# Fitting a helical minibinder to a charged sheet

A surface crowded with charges is awkward to bind, because every charged group that gives up water needs a suitable partner in return. This site, on a START-like domain-containing protein from Spirosomataceae, posed that problem: its strands mixed lysines and arginines with acidic and polar side chains, leaving little exposed hydrophobic surface.

Target sequence: MTKHKFVTEFPFKTSPKVLFNYINSAGGLQQWFANHVSIDSDQNYIFEWDETLHKATHVSRPGKSARFDFLDADEGNSLEFKLILGELDGSTYLRISDTSDNDDDDELQDLWEGLISDLKDIVGG

The starting binder had 86 residues and approached the site with two helices: NEEEKEKKIEEIFKEIDEAEKETQKFMQIMMLLFQYRAIKAIEEGISEEEAEESFEALERRFRSYMEFMREELEELLEKLEKILKA

The two are predicted to dock like this:
Amino acid sequence: MTKHKFVTEFPFKTSPKVLFNYINSAGGLQQWFANHVSIDSDQNYIFEWDETLHKATHVSRPGKSARFDFLDADEGNSLEFKLILGELDGSTYLRISDTSDNDDDDELQDLWEGLISDLKDIVGG
Amino acid sequence: NEEEKEKKIEEIFKEIDEAEKETQKFMQIMMLLFQYRAIKAIEEGISEEEAEESFEALERRFRSYMEFMREELEELLEKLEKILKA
Repeated sequence: MTKHKFVTEFPFKTSPKVLFNYINSAGGLQQWFANHVSIDSDQNYIFEWDETLHKATHVSRPGKSARFDFLDADEGNSLEFKLILGELDGSTYLRISDTSDNDDDDELQDLWEGLISDLKDIVGG
Repeated sequence: NEEEKEKKIEEIFKEIDEAEKETQKFMQIMMLLFQYRAIKAIEEGISEEEAEESFEALERRFRSYMEFMREELEELLEKLEKILKA
């Protein structure tokens, strides 16, 4: 019941269309976010970290956002990725909303910075 | 200025209209999926437990989507409120 919502944003030089593929597909997420990502027959995403599987429902708004609501042991956890256009600098921002039992914002920021660094290497910025 | 404010309002209503259309399409797809799963359950003679699990998966997806779209609409309404107060 006591889940913590952590929100952070990262700028990208990559177009929203390219970036969306990396936040809304199994193949894209597998390149930076999880060790393995697959989709089951119910359209749930199955993420593998450290040989442990985590299942989530998946919904999205094409070209705009993707949301994963975790199930089973992870129930109550969620991830939302939203693409935002920065009016002043023209950059694409990726807003991440990470809801979990982890309430250590400094740890979460460090974790996401590491993951996003990998993503930036893949998409070129 | 009034012209810039009016354009922002128009953009918000356009986004609301898009969200409504997306929701209508999603509901149509879900109805077809429920029908399809029901037909397959009959044809394959799957157990009552297995059929229930299959429908629960579709129900969870439906609930997730509706909550997701509700939050998107709330964000749009908050943006509209800020513009009207400015």

All structures and binding outcomes here were predicted, and none was tested experimentally. Each mutant was compared with the parent, meaning the best design so far. Residues belong to the binder unless marked as the target's.

## 1. Positions 15, 60, 72 and 75

The mutant p.Glu15Arg/p.Arg60Phe/p.Glu72Asp/p.Glu75Thr was predicted to destabilize the complex severely. It had no reliable pose to inspect. In the parent, helix 2 paired Glu72 with target Arg61 and Lys82, and Glu75 with target Lys82 and Arg95. Removing an acid there while adding a positive charge near target Arg61 may have spoiled the charge match, though no substitution was isolated.

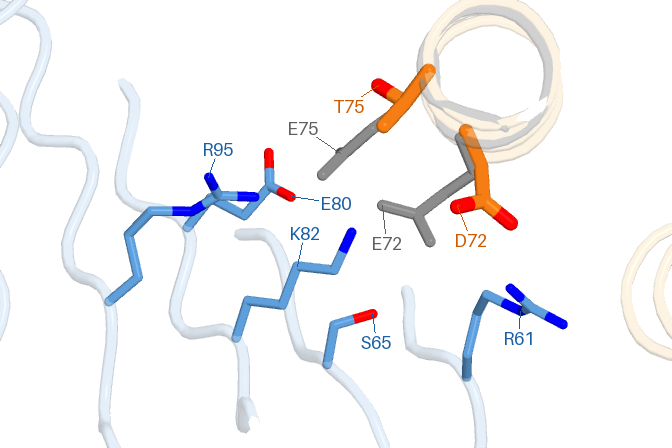
Here p.Glu72Asp/p.Glu75Thr is overlaid on the parent's pose near target Arg61, Lys82 and Arg95, with old side chains gray, new ones orange and target residues blue. In every panel, a dashed line is a polar contact in that particular model; a bond that most other predictions lack is treated as absent in the text.

## 2. Position 54

With p.Ser54His, binding was predicted to get a large boost. Ser54, on helix 2, had made no lasting contact, whereas histidine packed against Asp42 in a target loop and hydrogen-bonded to it. The longer side chain apparently bridged a gap that serine could not. This mutant became the parent.

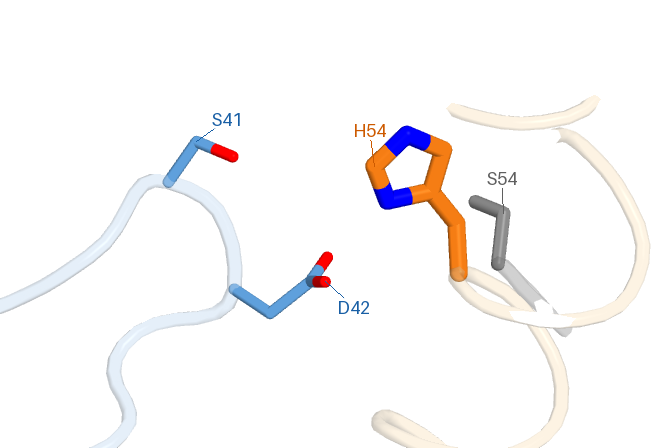
The p.Ser54His substitution is shown beside target Ser41 and Asp42.

## 3. Positions 15, 64, 65 and 72

Combining p.Glu15Lys/p.Ser64Asn/p.Tyr65Phe/p.Glu72Ser was expected to hurt badly. No dependable pose emerged. In the parent, Ser64 hydrogen-bonded to target Thr57 and Asp69, and Tyr65 rested on target Val59. Serine at 72 could not replace glutamate's salt bridges, one plausible cause among several.

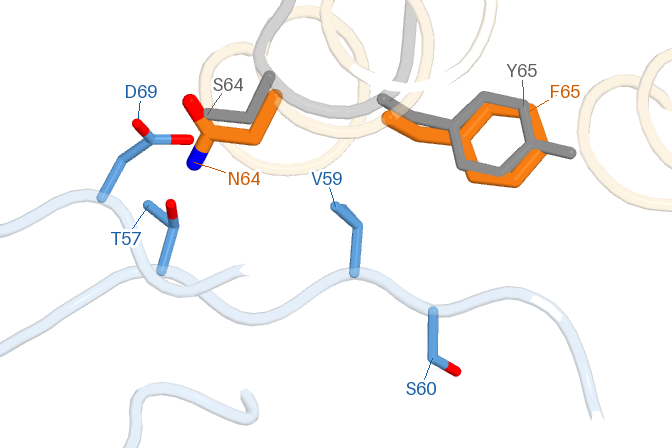
On the parent's pose, p.Ser64Asn/p.Tyr65Phe is overlaid near target Thr57, Val59 and Asp69.

## 4. Position 68

The single substitution p.Phe68Lys was predicted to diminish binding sharply. Phe68 had occupied the middle of the interface, lying across target Val59, Ser60, Arg61, Ser65, Arg67 and Glu80. The mutant docked differently, with Lys68 forming a salt bridge to target Glu113. A positive charge was probably unwelcome between the target's arginines, whose flat heads and hydrocarbon stems had offered the ring a packing surface.

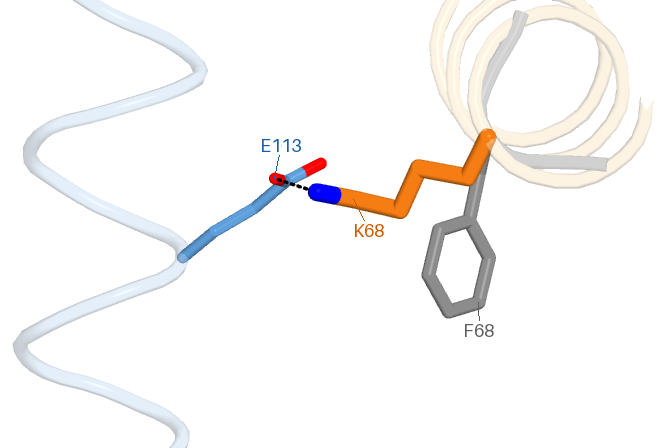
The p.Phe68Lys substitution appears near target Glu113, with the old binder laid onto the new pose.

## 5. Positions 19, 37, 54 and 68

A much less stable complex was predicted for p.Ala19Leu/p.Arg37Phe/p.His54Ser/p.Phe68Met. Arg37, on helix 1, had hydrogen-bonded to the backbone of target Ser41 and paired with target Asp42. Neither Phe37 nor Ser54 held this loop, although binder Arg61 gained hydrogen bonds nearby. Met68 kept much of the central packing and Leu19 only grazed the target, so the loop was the likeliest trouble spot.

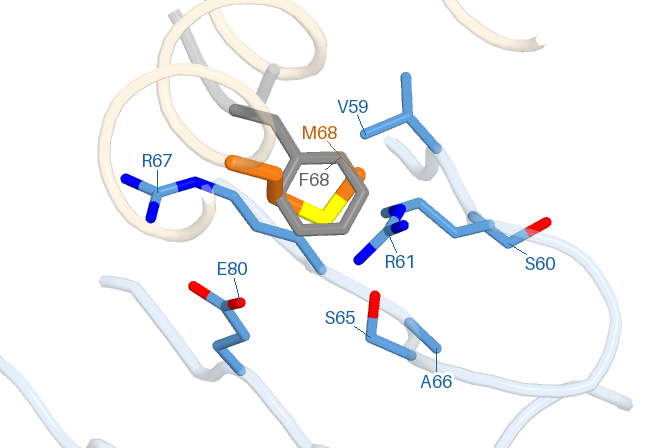
The p.Phe68Met substitution is drawn among target Val59, Ser60, Arg67 and Glu80.

## 6. Position 8

The substitution p.Lys8Arg left predicted binding essentially unchanged. Neither side chain, early in helix 1, made steady contact with the target, and the charge stayed the same. The parent was retained.

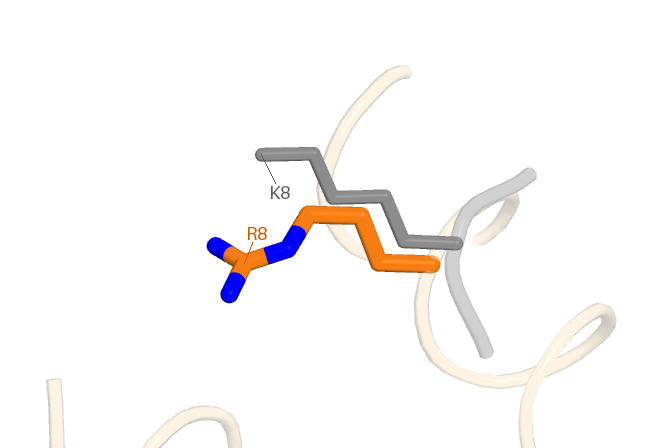
The p.Lys8Arg substitution is shown with no target residue close enough to draw.

## 7. Position 72

On its own, p.Glu72Asp was expected to make little difference. Aspartate gave up packing against target Arg61 but kept the salt bridges to target Arg61 and Lys82, suggesting that charge mattered more than length. It was not carried forward, but its tolerance pointed toward the other substitutions in mutant 1.

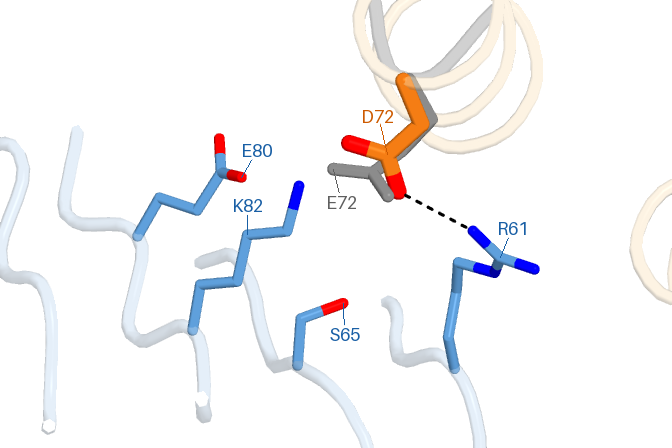
The p.Glu72Asp substitution sits near target Arg61, Glu80 and Lys82.

## 8. Position 67

Predicted stability held about level with p.Glu67Val. Glu67, on helix 2, had only brushed target Arg67, and valine made no persistent contact. This acid seemed dispensable, but replacing it brought no gain, so the parent stayed.

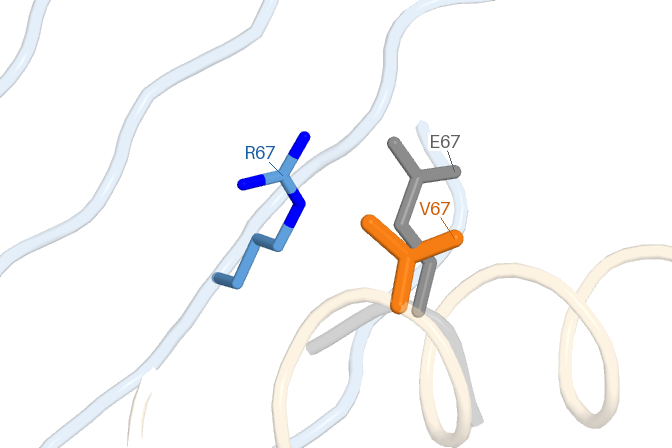
The p.Glu67Val substitution is pictured with target Arg67.

## 9. Position 22

Introducing p.Glu22Gln was predicted to destabilize the complex greatly. Glu22, on helix 1, had formed a salt bridge with target Arg61, while the similarly sized but neutral glutamine hydrogen-bonded to the backbone of target Ser60. Glu18 also lost target Lys64. Glu15 picked up both basic residues, evidently without compensating, which suggested that position 22 needed its charge.

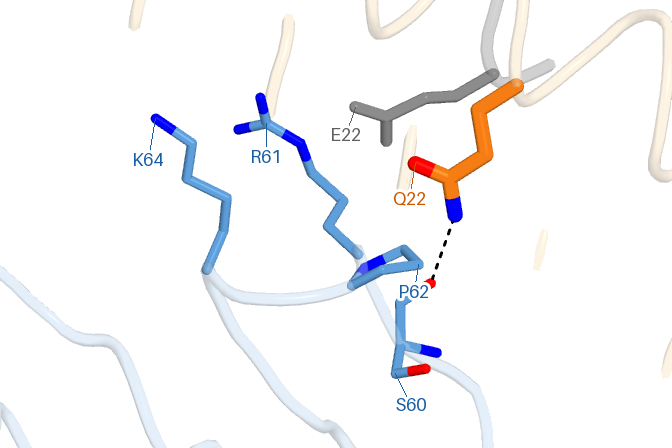
The p.Glu22Gln substitution is shown near target Ser60, Arg61 and Lys64.

## 10. Positions 54, 57, 67 and 68

The mutant p.His54Tyr/p.Ala57Val/p.Glu67Tyr/p.Phe68Tyr was expected to hurt considerably. The binder moved to another surface, with Val57 against target Val7 and Glu9, Tyr67 against target Glu113, and Tyr68 among target Phe10, Ile116, Ser117 and Lys120. Tyr54 found no steady partner. Larger side chains may have fitted the original site poorly, but their effects could not be separated.

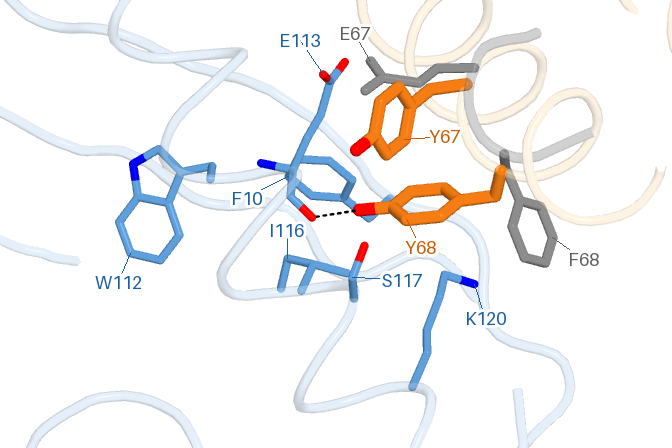
With the old binder laid onto the new pose, p.Glu67Tyr/p.Phe68Tyr appears near target Phe10, Glu113 and Ile116.

## 11. Position 60

Binding was predicted to diminish with p.Arg60Tyr. Arg60, on helix 2, had packed against target Leu71, and tyrosine kept that contact while adding target Thr57. The contacts did not explain the decline.

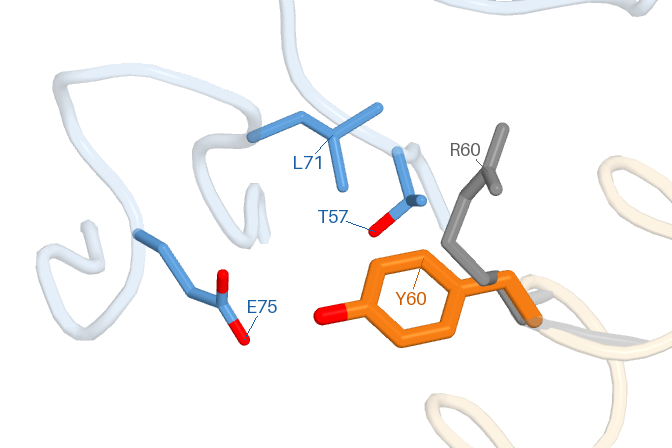
The p.Arg60Tyr substitution is drawn with target Thr57, Leu71 and Glu75.

## 12. Positions 22, 37, 61 and 68

For p.Glu22Leu/p.Arg37Ala/p.Arg61Gly/p.Phe68Tyr, the prediction was a heavy loss of stability. No trustworthy pose was found. The substitutions removed the charged partners of target Arg61 and Asp42 at positions 22 and 37, put a flexible glycine into helix 2 and added a hydroxyl to the central ring. Any of these could have contributed.

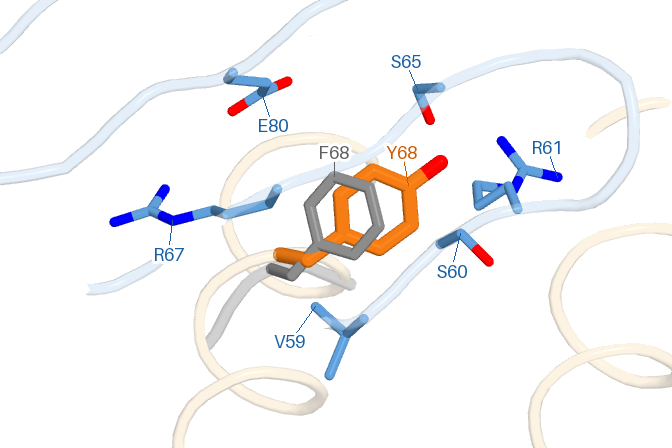
The p.Phe68Tyr substitution is overlaid on the parent's pose near target Val59, Arg61 and Arg67.

## 13. Position 57

The substitution p.Ala57Arg was predicted to diminish binding drastically. Ala57, on helix 2, had packed against target Asp42, and arginine formed a salt bridge with it. However, Arg37 lost its hold on target Ser41 and Asp42, and His54 lost its hydrogen bond. The bulky newcomer seemed to displace a better arrangement.

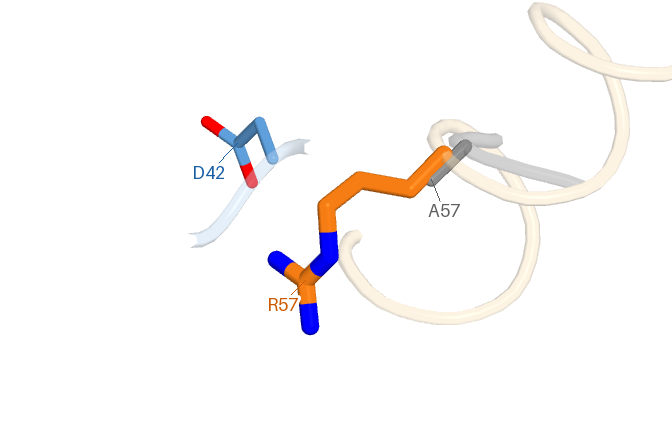
The p.Ala57Arg substitution is shown at target Asp42, with the old binder laid onto the new pose.

## 14. Positions 54, 60, 65 and 72

Together, p.His54Tyr/p.Arg60Gln/p.Tyr65Ile/p.Glu72Asp were expected to hurt a great deal. The pose was too uncertain to read. Since Asp72 had been tolerated alone, suspicion fell on the replacement of His54, Arg60 and Tyr65, which had contacted target Asp42, Leu71 and Val59, respectively.

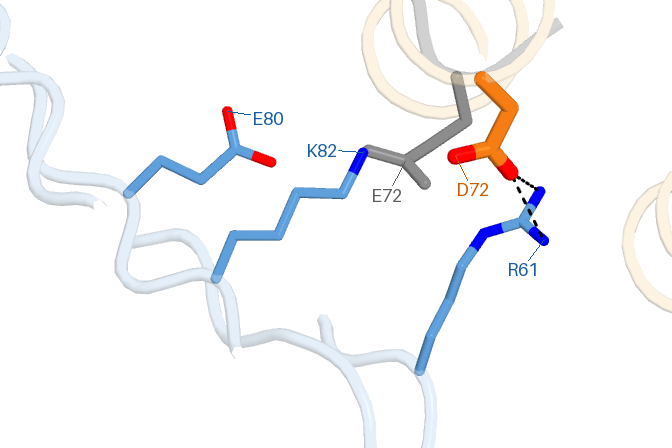
The p.Glu72Asp substitution appears with target Arg61, Glu80 and Lys82.

## 15. Positions 13, 22, 68 and 85

The mutant p.Phe13Leu/p.Glu22Asp/p.Phe68Met/p.Lys85Asn was predicted to stabilize the complex. Asp22 preserved the salt bridge to target Arg61, and flexible, nonpolar Met68 covered most of phenylalanine's footprint. Ser64 gained packing on target Val59, while Glu72 stopped packing on target Arg61. Positions 13 and 85 had no steady target contact before or after. No single substitution could be credited, and all four passed into the new parent.

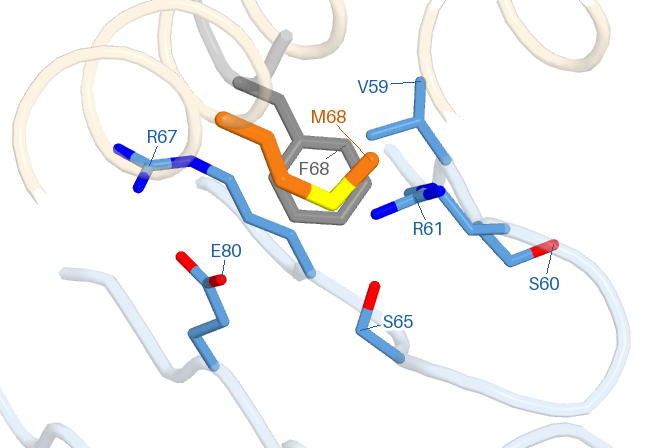
The p.Phe68Met substitution lies among target Val59, Ser60, Arg61, Arg67 and Glu80.

## 16. Position 19

Adding p.Ala19Leu was expected neither to help nor to hurt appreciably. On helix 1, leucine packed against target Arg61, which alanine had only skimmed. Asp22 and Tyr65 also gained packing there, but Met69 lost it, and Glu72 lost its salt bridge to target Lys82. The changes apparently balanced out, and the parent was kept.

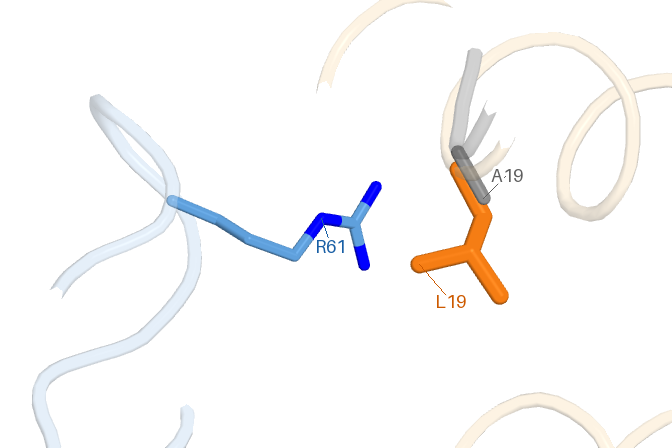
The p.Ala19Leu substitution is shown beside target Arg61.

## What this target wants

The best design was mutant 15, carrying p.Phe13Leu/p.Glu22Asp/p.Ser54His/p.Phe68Met/p.Lys85Asn. Its interface was confidently modelled, and its predicted binding was far better than the starting design's.

Final sequence: NEEEKEKKIEEILKEIDEAEKDTQKFMQIMMLLFQYRAIKAIEEGISEEEAEEHFEALERRFRSYMEMMREELEELLEKLEKILNA

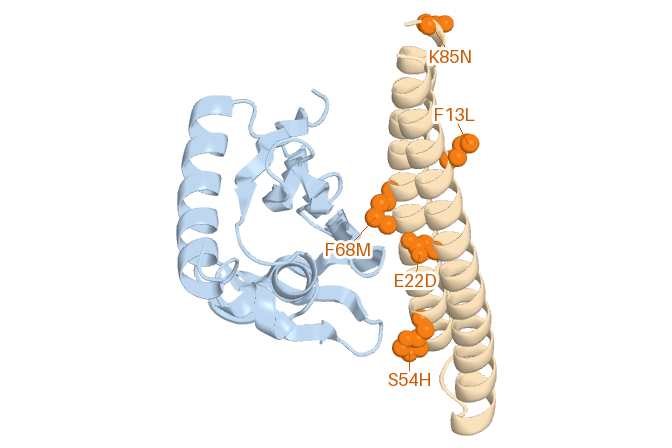
The final complex is shown with the target pale blue, the binder pale orange and side chains that differ from the start as orange spheres.

The predictions favored a nonpolar center bordered by matched charges. Phenylalanine or methionine suited position 68, with Tyr65 and Met69 packing alongside on target Val59 and Arg61. Around that center, they favored an acid at 22 for target Arg61, and accepted either acid at 72 for target Arg61 and Lys82. Glu18, Glu71 and Glu75 paired with the target's other basic residues, although none was tested alone.

At the target's Asp42 loop, the favored arrangement was His54 and Arg37 as hydrogen-bond donors, with a small alanine at 57. Histidine at 54 gave the clearest individual gain.

The predictions argued against lysine at 68, neutralizing position 22, arginine at 57 and tyrosine at 60. A new contact was no guarantee of progress, especially when it came at the expense of existing ones.